Reshaping a nanobody against a DUF4286 domain-containing protein

The starting design is a 122-residue nanobody set against a mostly helical face of its target, a DUF4286 domain-containing protein from Chitinophagaceae. No binding has been measured; all structures and effects here come from a predictive model.

Target: MFIYNITIKIAPEIHQQWLAWMGDEHITAMLATGKFTRHQLLRLREVDDSDGPTYALQLFAESKADYNAFKTVHEAAFLQTQRATWGEKMLSFSTLMEIVH

Starting nanobody: QVQLQESGGGLVQAGGSLRLSCAASGTIFRIITMGWYRQAPGKERELVAGISRRGYTNYADSVKGRFTISRDNAKNTVYLQMNSLKPEDTAVYYCAVFALIRGDDPAVSDYWGQGTQVTVSS

Predicted starting complex, target first:
Amino acid sequence: MFIYNITIKIAPEIHQQWLAWMGDEHITAMLATGKFTRHQLLRLREVDDSDGPTYALQLFAESKADYNAFKTVHEAAFLQTQRATWGEKMLSFSTLMEIVH
Amino acid sequence: QVQLQESGGGLVQAGGSLRLSCAASGTIFRIITMGWYRQAPGKERELVAGISRRGYTNYADSVKGRFTISRDNAKNTVYLQMNSLKPEDTAVYYCAVFALIRGDDPAVSDYWGQGTQVTVSS
């Protein structure tokens, strides 16, 4: 089981709109690719929030193959979607994690 | 397939207005984001404005307050109202649509119009 983890920093002025967008549009589209079976959206605590909150979106892939297919086929379009919608007010990077227990 | 039909470009004097439109059709499950990009000669293509399915908007700093993006989800159509046009707005304007396509292996892909010329004379 693998986790595609996206760490996201957002500008404070888009916070509420971004939460609605994340739930209504972004996560829905990510799951619709069929490459992820679960998600969690987590807010990071005990971090510097002076220039906006930080979130982790975790998307669970059953296999490395599902993750690899997502990276190859879909990821670029999702990155362009977030850029077109939020510009530099949403910054993100991803890491791949494997569940060991 | 997705097909994009753009219209509304042309020649206009500085201070004038134009309205661009772009309609998407084809085998679309869901349109996620629509937007307008522009490319002037010798320059890189840049985002002008984007709009999400729920209507959240983003604008390039150079057009804020002058341009308004909107969409009609029932018609899968995006509009760009361009007011107070400047010679610096002269470019080819491209409609972009990011959509989830139906099929056995659904995909989110980007689709682009052929471009429409906007020329602003001084």

Numbering runs sequentially along each chain. The binder's CDR2 loop places Ser52, Arg53 and Arg54 around the target's acidic Asp24 and Glu25, Tyr56 against its Gln17, Trp21 and Trp86, and Asn58 beside its Ala84. CDR1 touches target Ala29 and Thr81, while CDR3 reaches His74, Phe78 and Gln80. Each round modifies the best design so far, and only improvements carry forward.

What happens to binding when the binder carries alanine 107 to threonine? It probably stays level. This CDR3 residue goes from grazing target Val73 and His74 to resting against His74, but small CDR2 losses may offset that. Alanine stays.

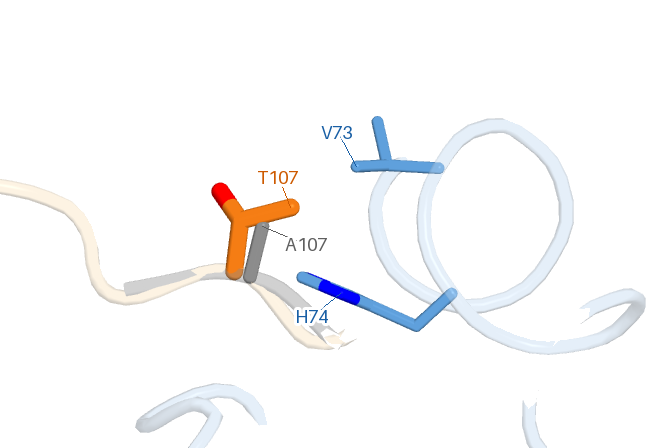
Alanine 107 to threonine near target Val73 and His74, with the old side chain gray, the new one orange and target residues blue. Only one of the repeated predictions is pictured each time, with dashes for its possible hydrogen bonds; the text goes by what most predictions agree on, which may be fewer bonds.

Would serine 52 to threonine with tyrosine 56 to arginine compromise the binder's hold? Yes, severely, the model predicts, and it finds no reliable placement. Binder Ser52 hydrogen-bonds to target Glu25, and Tyr56 lies against tryptophans that may suit a ring better than a charge. Either replacement could be responsible.

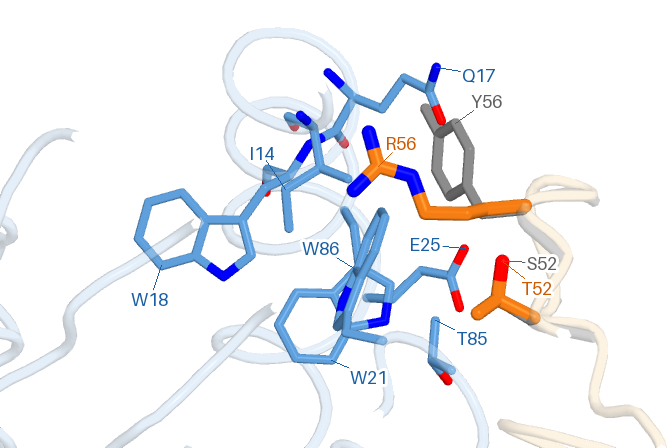
Serine 52 to threonine and tyrosine 56 to arginine, overlaid on the earlier pose near target Trp21, Glu25 and Trp86.

Does combining isoleucine 32 to valine, tyrosine 56 to proline and valine 108 to isoleucine improve binding? No, predicted binding is far worse, with no dependable pose. The original residues meet target Ala29, Trp86 and Phe78, respectively. Proline removes a ring and constrains the backbone, a plausible but unisolated cause.

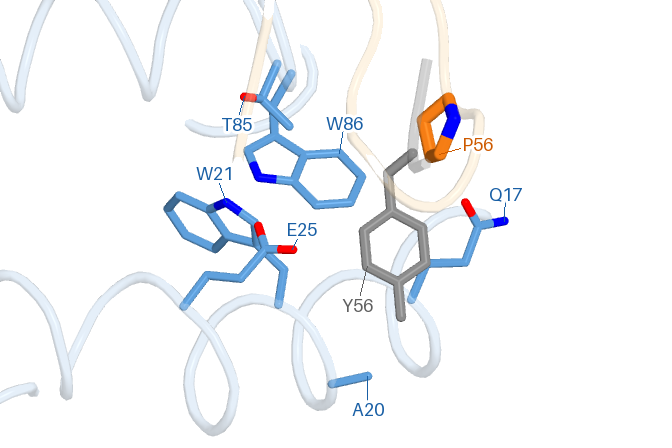
Tyrosine 56 to proline near target Gln17, Trp21 and Trp86.

Is the trio of serine 52 to aspartate, arginine 54 to histidine and phenylalanine 98 to aspartate harmful or helpful? Very harmful, by prediction, and the binder's position becomes uncertain. The trio removes the arginine bridging to target Asp24 and the ring against Gln80, while putting negative charge near Glu25, probably a poor match.

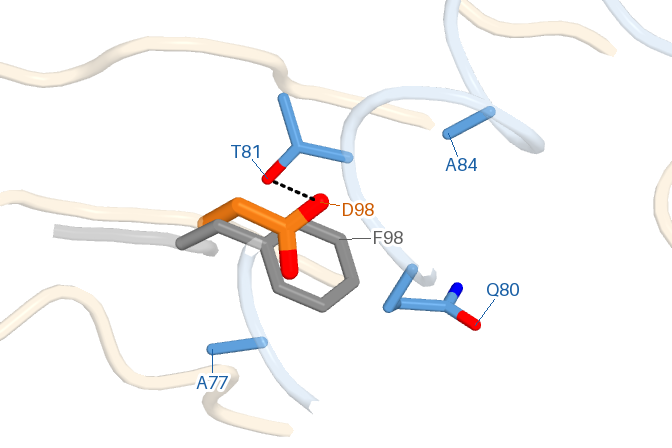
Phenylalanine 98 to aspartate near target Ala77, Gln80 and Thr81.

Quick check on arginine 53 to leucine, threonine 57 to serine and aspartate 110 to isoleucine: gain, loss or wash? A predicted gain. Binder Leu53 keeps the backbone hydrogen bond to target Glu25, and Ser57 still only skims Thr85. In CDR3, Ile110 settles against target Ala77 and Gln80, where aspartate had no lasting contact. That added nonpolar packing may help, though credit cannot be divided. All three join the best design so far.

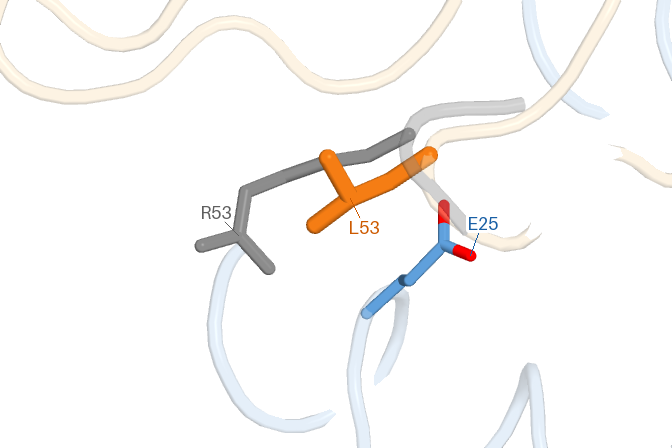
Arginine 53 to leucine beside target Glu25.

Does binding survive tyrosine 56 to glycine intact? No, it is predicted to weaken drastically, leaving no trustworthy pose. Glycine has no side chain to cover target Gln17, Trp21 and Trp86, and this lone replacement suggests that the ring anchors CDR2.

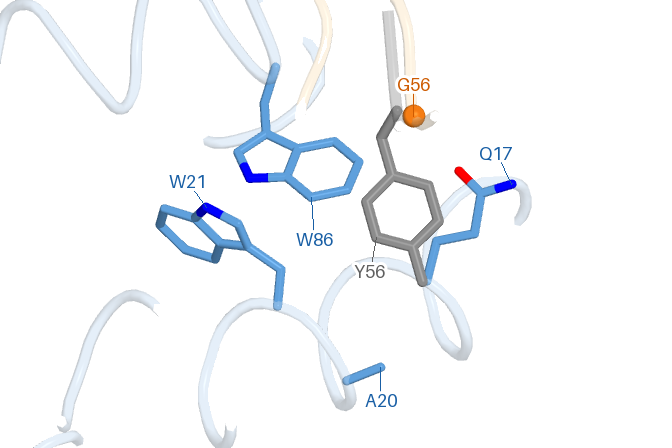
Tyrosine 56 to glycine near target Gln17, Trp21 and Trp86.

What does serine 52 to isoleucine do to binding? It probably deteriorates sharply. Isoleucine presses against target Trp21, Thr85 and Trp86, where serine sat lightly, but binder Arg54 loses its packing against Asp24 and its backbone bond to Glu25. The bulk seems to displace the loop.

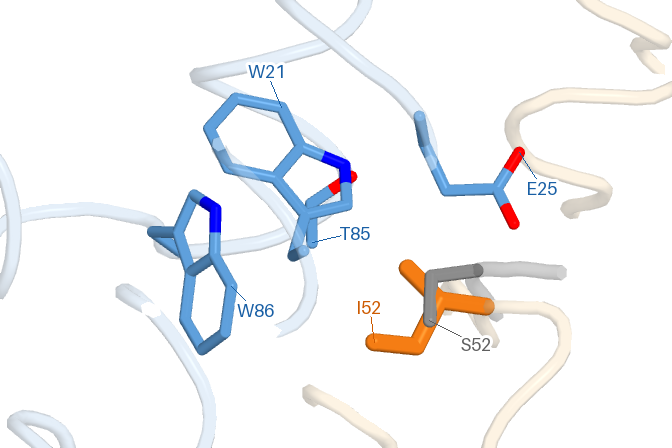
Serine 52 to isoleucine among target Trp21, Glu25, Thr85 and Trp86.

Would isoleucine 32 to valine, alone, loosen the hold? Yes, a loss is predicted. Both side chains merely brush target Glu25 and Ala29 from CDR1, so the contacts offer no explanation.

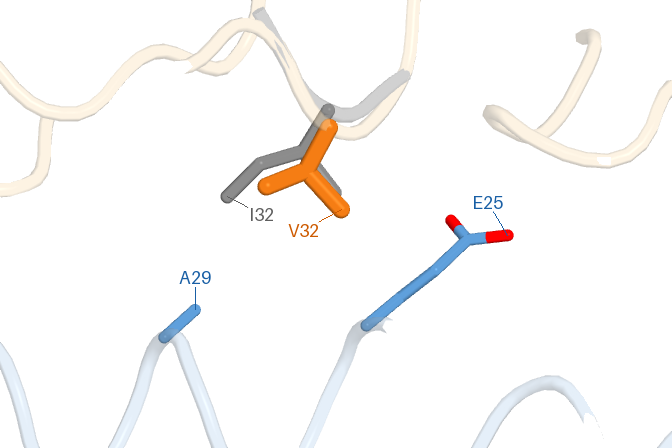
Isoleucine 32 to valine near target Glu25 and Ala29.

Does alanine 107 to serine improve binding? Yes, greatly, in the model. Serine, like alanine, hardly reaches target His74. Elsewhere, binder Tyr37 in the framework gains a hydrogen bond to target Gln80, and binder Ile32 and Val108 settle against Glu25 and Ala29, respectively. The effect looks indirect, and since threonine was neutral, a hydroxyl alone cannot explain it. Ser107 carries forward.

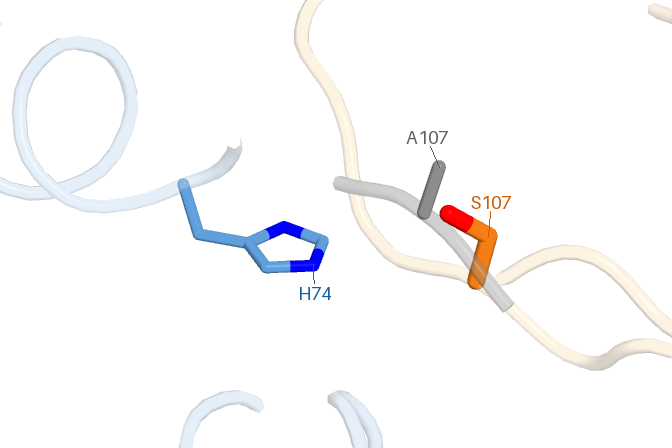
Alanine 107 to serine beside target His74.

Is asparagine 58 to glutamine harmful or helpful? Apparently very harmful to predicted binding. Glutamine keeps the hydrogen bond to target Ala84's backbone and adds one to Arg83's. However, binder Tyr37 loses its bond to Gln80, and Val108 leaves target Ala29 and Ala32. The longer side chain may shift the whole binder.

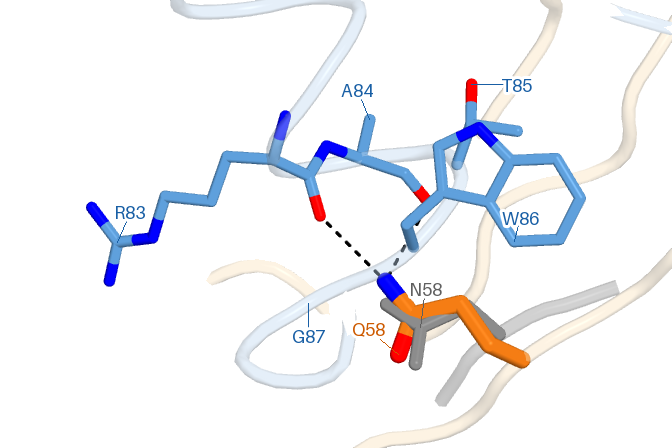
Asparagine 58 to glutamine near target Arg83, Ala84 and Thr85.

Arginine 54 to glycine: gain, loss or wash? A computed loss. The backbone bond to target Glu25 remains, but the salt bridge to Asp24 and the contact with Ala20 disappear. Positive charge appears useful beside this acidic patch.

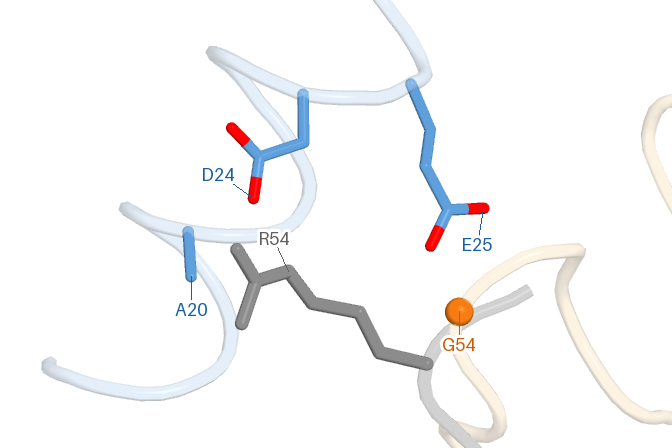
Arginine 54 to glycine near target Ala20, Asp24 and Glu25.

Does binding come through asparagine 58 to valine intact? No, the model weakens it greatly. Valine touches target Thr85, Trp86 and Gly87, but its side chain cannot hydrogen-bond to Ala84's backbone. Taken with glutamine, this suggests that both length and polarity matter.

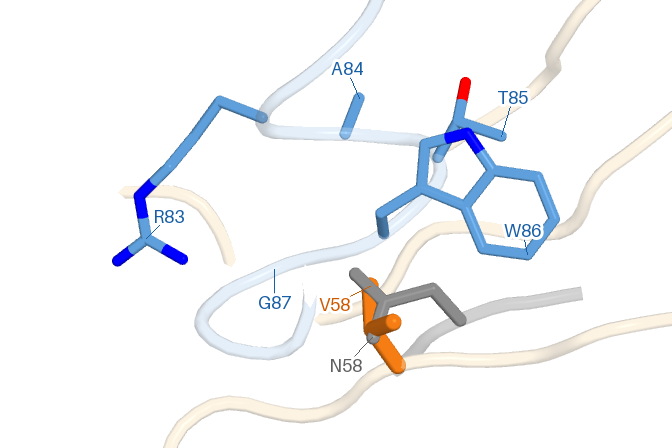
Asparagine 58 to valine near target Ala84, Thr85, Trp86 and Gly87.

What happens with isoleucine 32 to lysine plus phenylalanine 98 to tyrosine? Binding probably falls steeply. Lysine keeps the contact with target Glu25 without forming a salt bridge. The CDR3 ring moves from target Ala77 and Phe78 toward Gln80 and Ala84, and binder Tyr37 loses its bond to Gln80. The hydroxyl may fit poorly, though lysine could share the blame.

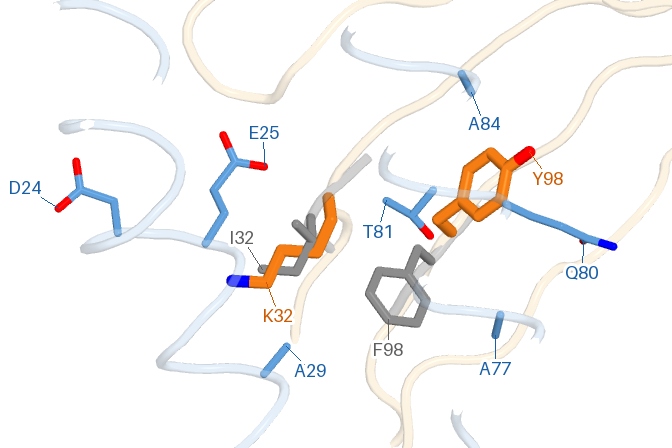
Isoleucine 32 to lysine and phenylalanine 98 to tyrosine near target Glu25, Ala77, Gln80 and Thr81.

Would serine 52 to proline, arginine 54 to valine and valine 108 to isoleucine compromise the hold? Very likely: the prediction is far worse and yields no credible arrangement. The arginine that pairs with target Asp24 is gone, proline may distort CDR2, and isoleucine may crowd valine's niche among target Ala29, Ala32, Thr33 and Phe78.

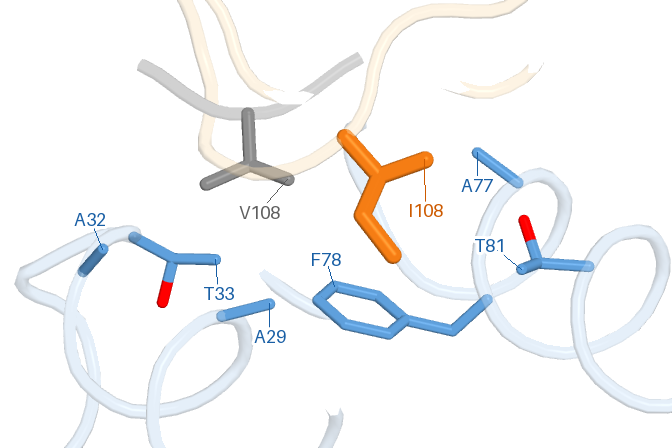
Valine 108 to isoleucine near target Ala29, Ala32, Thr33 and Phe78.

Does isoleucine 32 to leucine with tyrosine 56 to phenylalanine improve binding? Yes, as modelled. Leucine stays against target Glu25, and binder Thr33 next door gains hydrogen bonds to that glutamate. Phenylalanine gives up target Thr85 but retains Ile14, Gln17 and Trp86, suggesting that the hydroxyl is dispensable. Neither replacement can be credited alone, and both enter the best design so far.

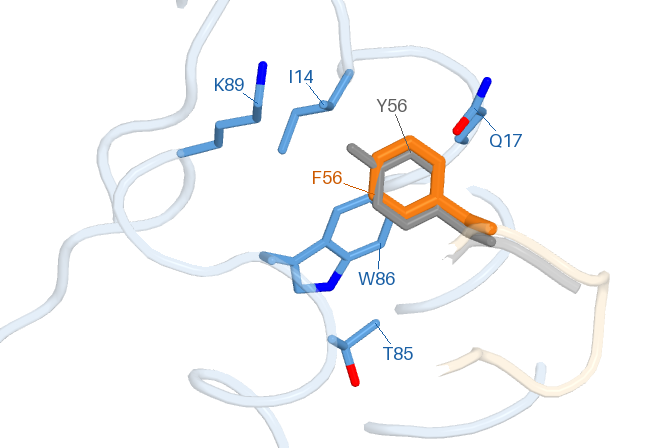
Tyrosine 56 to phenylalanine near target Ile14, Gln17, Thr85 and Trp86.

Is leucine 100 to glutamate harmful or helpful? Neither, the prediction suggests. This CDR3 position loosens its contact with target Ala29. Binder Arg30 gains hydrogen bonds to target Thr28 and Asp24's backbone while binder Thr33 loses those to Glu25, perhaps an even trade. Leucine stays.

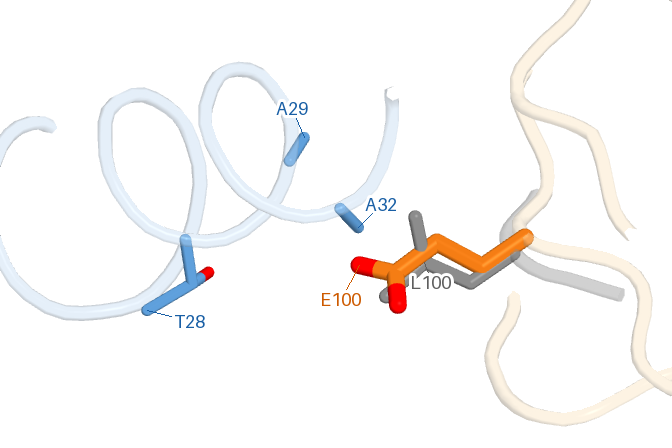
Leucine 100 to glutamate near target Thr28, Ala29 and Ala32.

Serine 52 to threonine, asparagine 58 to histidine and isoleucine 110 to proline: gain, loss or wash? A large predicted loss. Threonine leans into target Trp21 and Thr85, histidine forfeits the bond to Ala84's backbone, and proline keeps Ala77 but drops Gln80. The first two echo earlier trouble at those positions, though any could contribute.

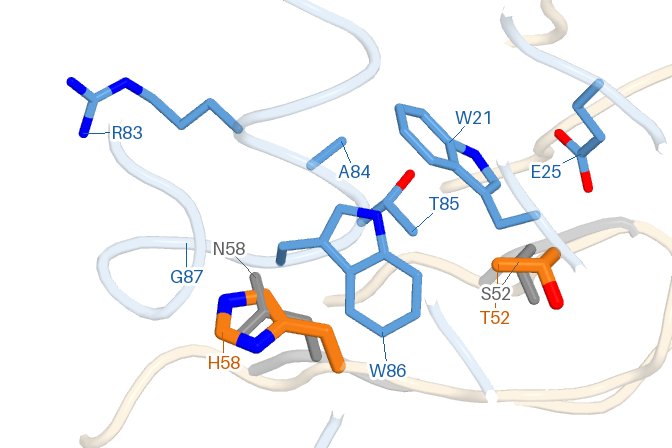
Serine 52 to threonine and asparagine 58 to histidine near target Trp21, Ala84 and Thr85.

Does binding survive glycine 50 to glutamine with phenylalanine 56 to tryptophan? It is expected to weaken greatly. Glutamine adds CDR2 bulk against target Ala84 and Thr85, while the larger ring trades Ile14 and Trp86 for Ala20 and Trp21. Binder Thr33 also loses hydrogen bonds. Crowding from either replacement is plausible.

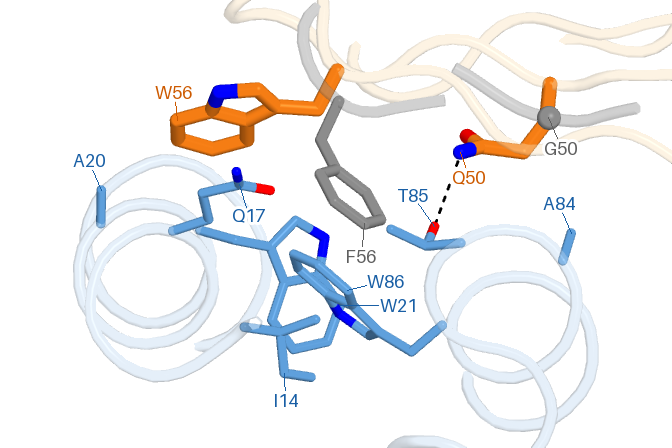
Glycine 50 to glutamine and phenylalanine 56 to tryptophan near target Trp21, Ala84, Thr85 and Trp86.

What happens when the binder carries glycine 50 to phenylalanine? Binding probably deteriorates. The ring meets target Ala84, which glycine scarcely reached, but binder Tyr37 no longer rests against Gln80. There seems to be little spare room here.

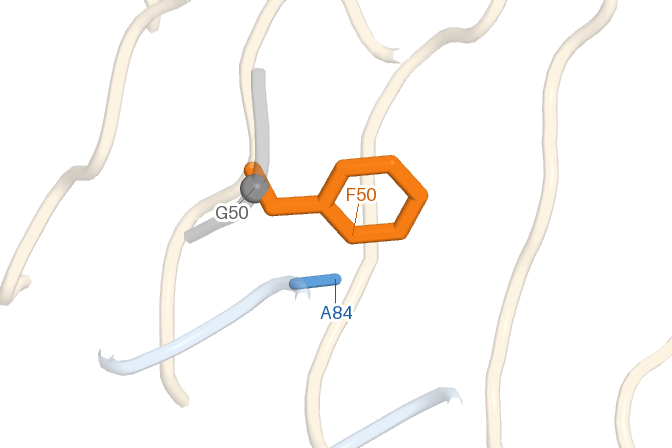
Glycine 50 to phenylalanine beside target Ala84.

The best design overall carries Leu32, Leu53, Phe56, Ser57, Ser107 and Ile110. It is predicted to bind far better than the start, with a confidently modelled interface.

Final nanobody: QVQLQESGGGLVQAGGSLRLSCAASGTIFRILTMGWYRQAPGKERELVAGISLRGFSNYADSVKGRFTISRDNAKNTVYLQMNSLKPEDTAVYYCAVFALIRGDDPSVSIYWGQGTQVTVSS

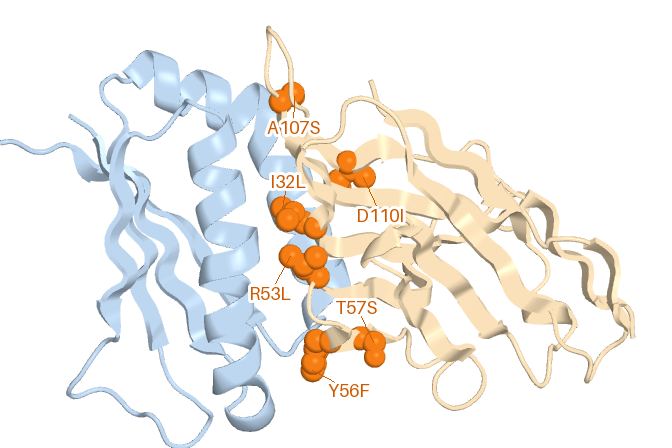
The final complex, with the target pale blue, the binder pale orange and side chains that differ from the start as orange spheres.

For this target, the predictions favor a CDR2 with phenylalanine or tyrosine at 56 against target Ile14, Gln17 and Trp86, arginine at 54 pairing with Asp24, and asparagine at 58 bonding to Ala84's backbone. Binder Thr33 and the Leu53 backbone hold target Glu25, while Tyr37 bonds to Gln80. In CDR3, the favored design sets nonpolar Phe98, Val108 and Ile110 against the surface around target Ala77 and Phe78, with serine at 107. Binder position 100 tolerates glutamate.

The predictions argue against adding bulk at binder positions 50 and 52, shortening 32 to valine, removing the ring at 56 or the arginine at 54, and lengthening or making nonpolar the side chain at 58. Extra local contact often comes with losses elsewhere, so the fit of the whole interface is the better guide.